# Nanobody substitutions against a hemerythrin-like protein

The target is a hemerythrin-like metal-binding protein from Desulfobacterales: MSEKLIWLPAYQVGEPEIDLQHKKLFKMINALQSEYESGNNKTNIQNILEEMGNYLNTHFSCEEGYLKNHPNLAKHRKEHWMFVEKTMKYTRDFDANDAIFEYDILDFLKRWLVNHVLNTDIVFFRELKKQSAVKPDCKCSNQS

The starting binder is a 112-residue nanobody: EVQLVESGGGLVQAGGSLRLSCVASGITSDNRQMAWYRQPPGNERDWVATILGEWYAYADSVKGRFTVSRDNAKNTLYLQMNSLEPEDTATYYCWDRSGKIWGQGTLVTVSS

Modelled complex:
Amino acid sequence: MSEKLIWLPAYQVGEPEIDLQHKKLFKMINALQSEYESGNNKTNIQNILEEMGNYLNTHFSCEEGYLKNHPNLAKHRKEHWMFVEKTMKYTRDFDANDAIFEYDILDFLKRWLVNHVLNTDIVFFRELKKQSAVKPDCKCSNQS
Amino acid sequence: EVQLVESGGGLVQAGGSLRLSCVASGITSDNRQMAWYRQPPGNERDWVATILGEWYAYADSVKGRFTVSRDNAKNTLYLQMNSLEPEDTATYYCWDRSGKIWGQGTLVTVSS
């Protein structure tokens, strides 16, 4: 419940660039949890949420670029959409109301990210590797 | 420093349409979270729509009627407002989250 995310080999989708991005998202969620547990400073939480929102946009665009010809891309994008929308709503509510940052959003972020990687990303990227010798088209500006 | 200037407000009849613009100066990234808010007369400022890159969200009261969009080449955020209702009457503000900067606002009046 309060445990931080730990990167496990089972989370690897098999595309190094995407695997690094997933690791960075794990680190961002852990940083948010660390701030919640140690100080719960509104400005620090706001800065982490800003960085995470910007990175999610970059990451999902890169991921969808790899998957642009996959027959279930629309379903994959719907998962990204729902996650970004809920994260944006929480950030907006937090900014406006000076609310205490709540454990429920941390739990949501952790569960969503792990489930999305295990149940959606891994399946799609493994299918992509089986079908193609052609290198994927990705437009991400890699930060690693 | 980011500066925001809204335009496009005016008087419109119920059922009509209006397009608001927010021209930003000093913005250096397409990834900035930006939003439209509105302040009805005598009321607090309410959230309308948010855009972050390709992603967007809308308040329930405007879903299906309003569309937020962005022209990065012009550093301009848009709000297309269709099927306007008298309850949409407000001063509309553009907001940049990273800079925590508001525009001056543009008044929209919807007559019955």

The site is helical, with a hydrophobic patch around target W81, V84 and M88, a polar stretch around N54 and N57, and charged residues including E50, E64, R77 and D95. Numbering is sequential along each chain and follows no antibody scheme. None of these binders has been made or assayed; all structures and outcomes are computed. Each mutant derives from the best design so far, called the parent sequence.

## E54→Y, W55→Q

Binder E54 forms a salt bridge with target R77 but lies near the like charge of target E64. Its CDR2 neighbour W55 hydrogen-bonds to target N57 and rests against N57, F60, H80, W81 and V84. The predicted affinity conferred by these substitutions trails far behind that of the parent sequence. The mutant has no reliable placement, so the cost of losing either the ring or the salt bridge is unknown.

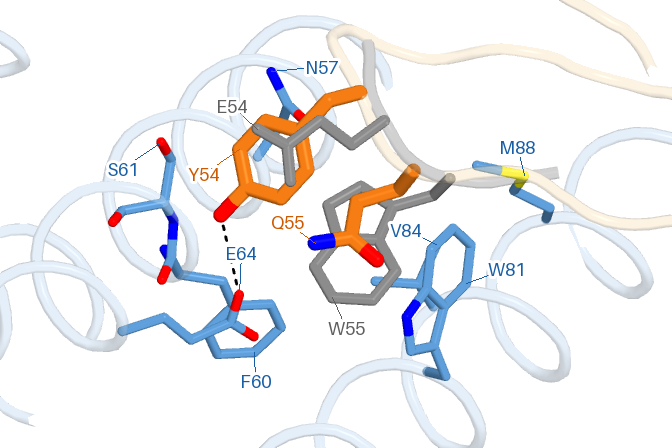
Binder W55→Q and E54→Y, with old side chains gray, new ones orange, and target residues including N57, E64 and W81 blue. These views use one predicted model apiece and draw its polar contacts as dashes; some don't hold up in repeat predictions, and the text doesn't count them.

## W55→Y, K100→R

Binder W55 lies against the hydrophobic patch, while K100 in CDR3 hydrogen-bonds to target Q46. If this pair is tested, it should come out far ahead of the parent sequence. Y55 keeps the packing against target N57, W81 and V84, giving up F60, H80 and the hydrogen bond. R100 both bonds to and leans on target Q46. The smaller ring may fit better, or arginine's added contact may help. Both substitutions carry forward.

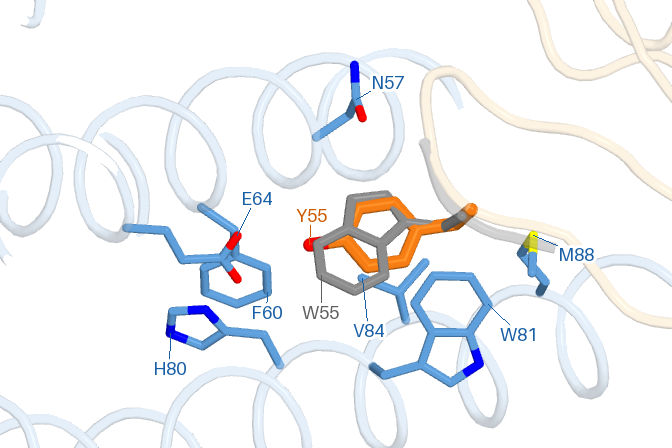
Binder W55→Y among target N57, F60, H80, W81 and V84.

## L52→A, Y56→A, A57→P

In CDR2, L52 covers target G53 and M88, Y56 meets target W81, and A57 grazes target E85 and M88. Where these substitutions are made, predicted affinity drops steeply. No dependable complex emerges. The alanines remove packing surface, and proline may distort the loop.

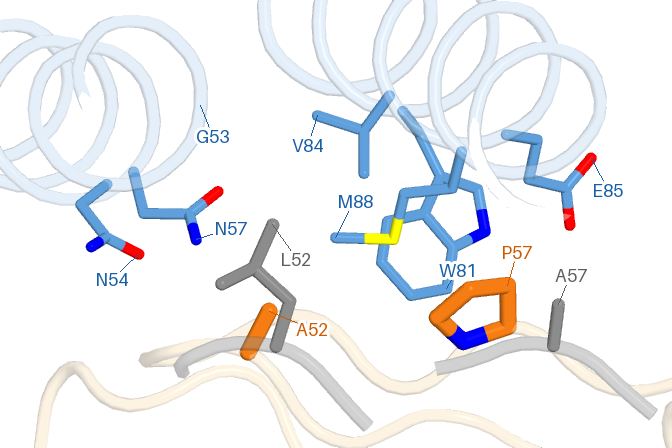
Binder L52→A and A57→P near target G53, E85 and M88.

## Q33→F, L52→W, Y55→L

Binder Q33 in CDR1 skims target E50 and M88, L52 sits on target G53 and M88, and Y55 meets target N57, W81 and V84. The modelled interaction between the target and this mutant suffers greatly. Yet F33 packs against target M88 and T91, W52 adds hydrogen bonds with target N54 and N57, and L55 keeps tyrosine's partners. Binder N31 loses its hold on target N54 and N57, which may outweigh the gains.

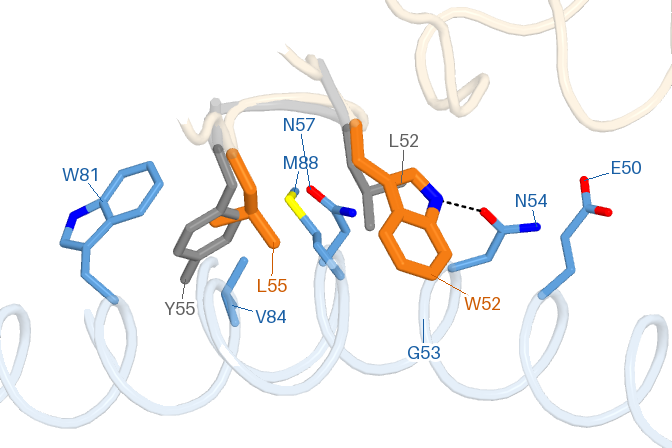
Binder L52→W and Y55→L beside target G53, N54, N57 and W81.

## N31→D, Y56→T, R97→Y

Binder N31 rests on target N54 and hydrogen-bonds to N57 and T58, while binder Y56 contacts target W81. R97 in CDR3 forms salt bridges with target E50 and D95, bonds to the Q46 backbone and lies against T91. With these substitutions, predicted binding suffers severely, and no convincing arrangement is found. Removing a positive charge from between two carboxylates is a plausible cause, though it is not isolated here.

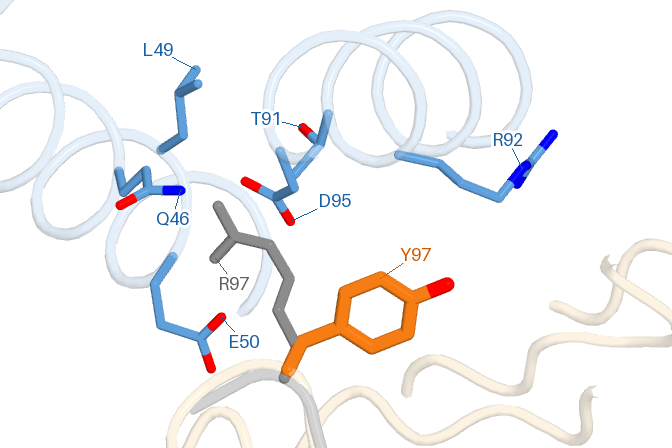
Binder R97→Y, laid onto the parent's pose, near target Q46, E50, T91 and D95.

## L52→V, Y55→I, S98→N

Binder L52 contacts target G53 and M88, Y55 lies on the hydrophobic patch, and S98 hydrogen-bonds to target E50. The computed affinity conferred by this trio falls far short of the parent's. The mutant's position is uncertain, so contacts offer no explanation. Valine and isoleucine branch close to the backbone and may fit CDR2 poorly.

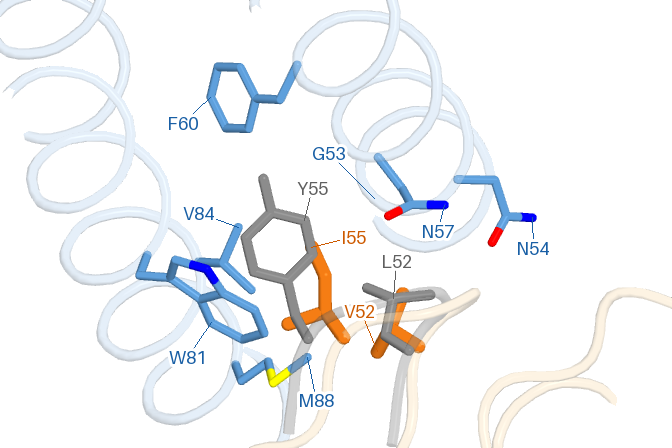
Binder Y55→I and L52→V with target G53, N57, W81 and V84.

## T50→K, A57→G

Both residues make only glancing contact, binder T50 with target M88 and R92, and binder A57 with target E85 and M88. If tested, this mutant should come out far behind the parent sequence. Its bound geometry is unresolved. Lysine could be repelled by target R92, and glycine could loosen CDR2.

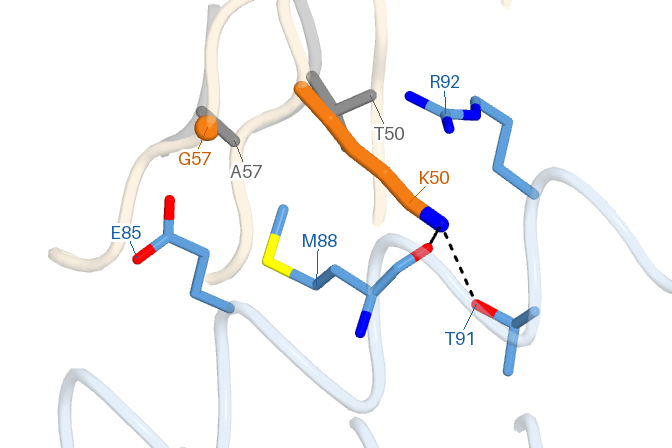
Binder T50→K and A57→G near target E85, M88, T91 and R92.

## Y56→G, R100→M

Binder Y56 leans on target W81, and R100 hydrogen-bonds to target Q46. Where these two are replaced, predicted affinity declines. G56 hardly reaches target W81, M100 touches target Q46 without the hydrogen bond, and binder L52 loses its packing against target M88. Any of these losses could contribute.

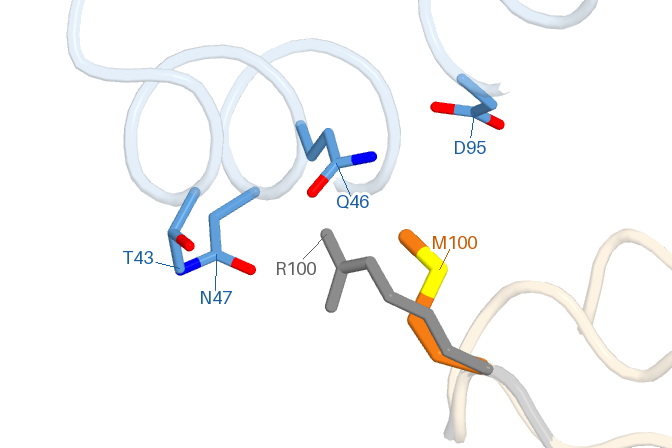
Binder R100→M beside target T43, Q46, N47 and D95.

## E54→K, Y56→T, S98→R

In the current parent sequence, E54 makes a backbone hydrogen bond with target N57, Y56 contacts target W81, and S98 bonds to target E50. The predicted interaction between the target and this mutant benefits. K54 forms a salt bridge with target E64, although it lies near the positive target R77. T56 only brushes target W81 and M88, R98 lies against target E50, and binder N31 gains a backbone hydrogen bond with target N54. Added positive charge may suit the site's acidic residues. All three substitutions carry forward.

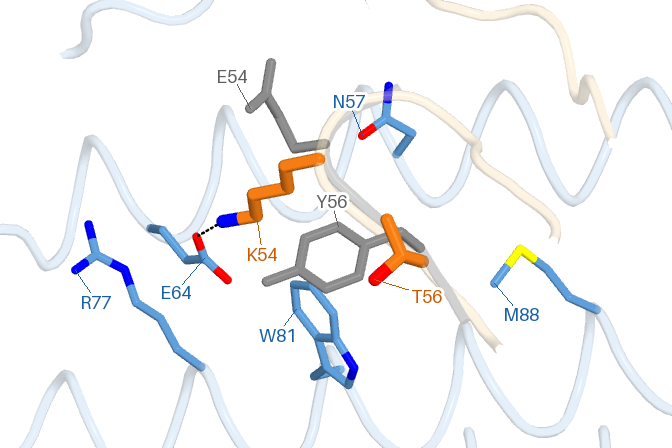
Binder E54→K and Y56→T with target E64, R77, W81 and M88.

## L52→I, R97→T

Binder L52 now rests on target G53, while R97 still bridges target E50 and D95. With this pair of substitutions, modelled binding suffers heavily. T97 scarcely reaches either acid, and binder N31 loses its backbone bond with target N54. Binder I52 and T50 gain packing against target M88, but the lost salt bridges probably matter more.

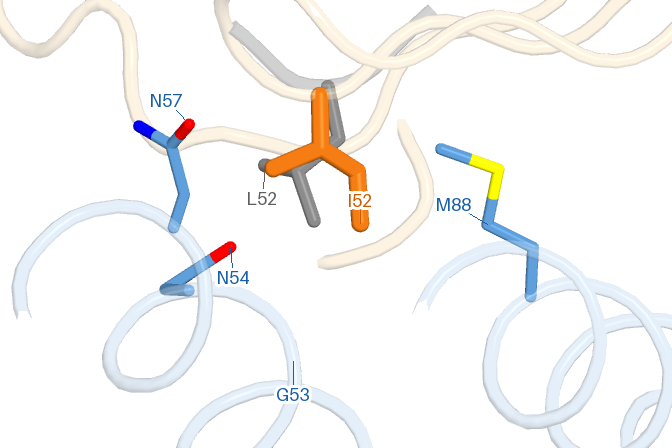
Binder L52→I near target G53, N54, N57 and M88.

## Q33→L, K54→S, R98→N

Binder Q33 lightly touches target E50, N54 and M88, K54 pairs with target E64, and R98 lies on target E50. The predicted affinity conferred by these substitutions is far below the parent's. L33 packs against target M88, N98 hydrogen-bonds to target E50 and N54, and Y55 reaches target F60. These gains apparently cannot offset losing the K54 salt bridge and binder N31's backbone bond.

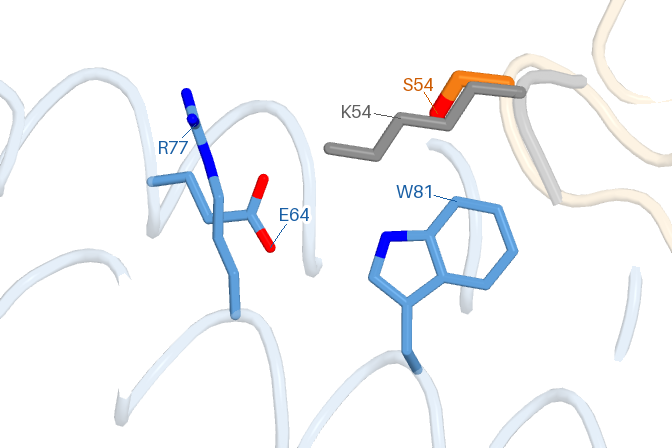
Binder K54→S beside target E64, R77 and W81.

## A57→K, W95→N, R98→M

Binder A57 skims target E85 and M88, W95 grazes target D95, and R98 contacts target E50. If tested, this mutant should finish far behind the parent sequence. It cannot be placed with confidence. Since W95 makes so little target contact, any cost of replacing it may come through the shape of CDR3.

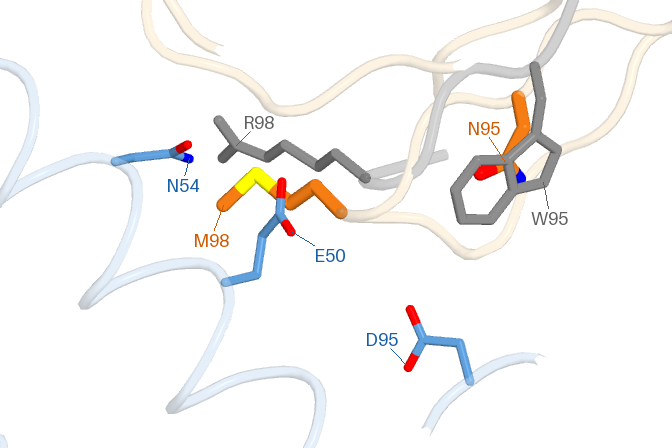
Binder R98→M and W95→N near target E50, N54 and D95.

## L52→F, Y55→S

Binder L52 sits over target G53, and Y55 meets target N57, W81 and V84. Where both are substituted, expected affinity falls sharply, with no trustworthy binding geometry. Serine is probably too small to cover the patch, and phenylalanine may crowd the target helix.

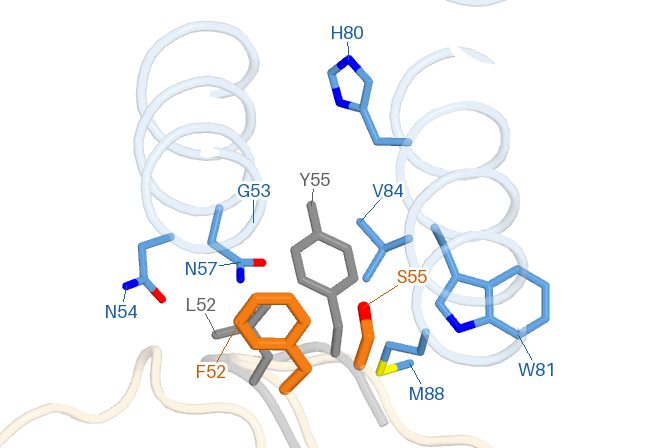
Binder Y55→S and L52→F with target G53, N57, W81 and V84.

## N31→S, Q33→N, Y55→M

Binder N31 hydrogen-bonds with target N54, N57 and T58, Q33 grazes target E50, N54 and M88, and Y55 covers the patch. The computed interaction with this mutant suffers greatly. S31 keeps only its packing against target N54, N33 brushes target E50, and M55 shifts to target F60 and V84. Binder K54 loses its salt bridge and R98 its packing, suggesting that the disturbance spreads across the interface.

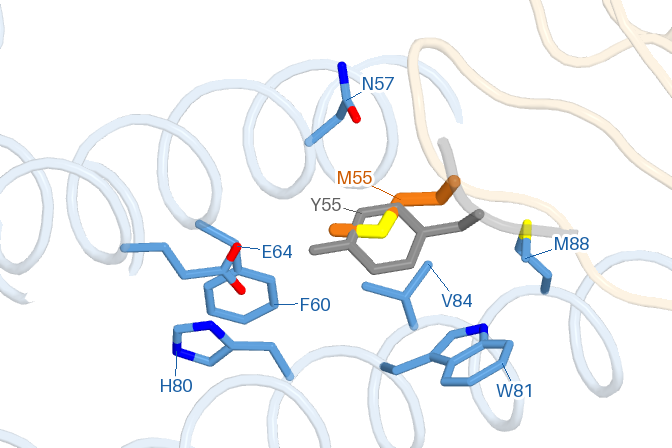
Binder Y55→M among target N57, F60, W81 and V84.

## L52→M, T56→I, R100→V

Binder L52 contacts target G53, T56 skims target W81 and M88, and R100 holds target Q46. With these substitutions, predicted binding is much weaker. M52 adds packing against target M88 and a backbone bond with N57, while I56 stays peripheral. V100 has no stable target contact, and binder N31 loses hydrogen bonds with target N54 and N57. These losses likely outweigh new bonds from binder Q33 and K54.

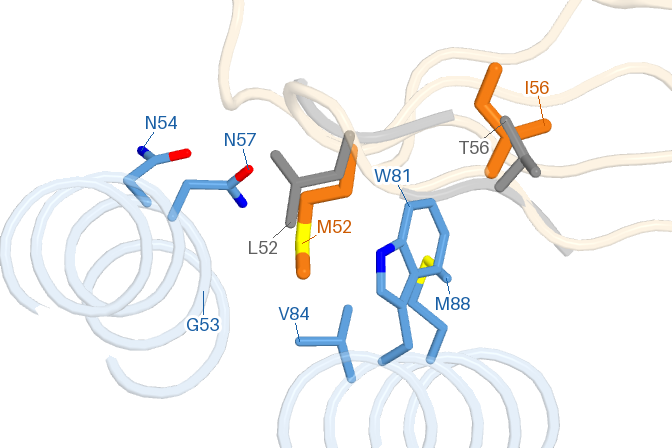
Binder L52→M and T56→I near target G53, N57, W81 and M88.

## E54→K, W55→Y, Y56→T, S98→R and K100→R together

The best design overall carries these five substitutions. Its modelled interface is confident, and its predicted binding is far better than that of the starting nanobody.

Final sequence: EVQLVESGGGLVQAGGSLRLSCVASGITSDNRQMAWYRQPPGNERDWVATILGKYTAYADSVKGRFTVSRDNAKNTLYLQMNSLEPEDTATYYCWDRRGRIWGQGTLVTVSS

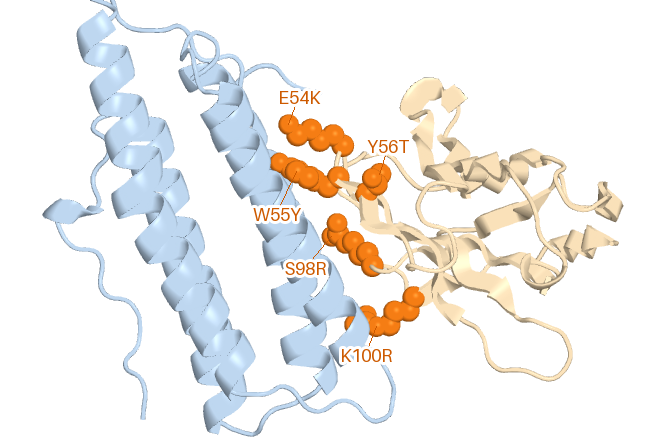
The whole final complex, with the target pale blue, the binder pale orange and the side chains that differ from the start as orange spheres.

## What this target wants from a binder

The predictions favor positive side chains facing the target's acids: binder R97 between target E50 and D95, K54 at target E64, and R98 against target E50. They also favor hydrogen bonds from binder R100 to target Q46, and from a compact amide, binder N31, to target N54, N57 and T58.

For packing, they favor tyrosine at binder position 55 against target W81 and V84, and leucine at 52 over target G53. Framework W47 rests on target R92 but is never varied. Binder position 56 can do without a ring, at least alongside K54 and R98.

The predictions disfavor non-aromatic residues at binder position 55, removal of the charge at 97 or 100, and extra packing against target M88 that comes with lost polar contacts. Every mutant combines several substitutions, so each single-position preference remains an inference.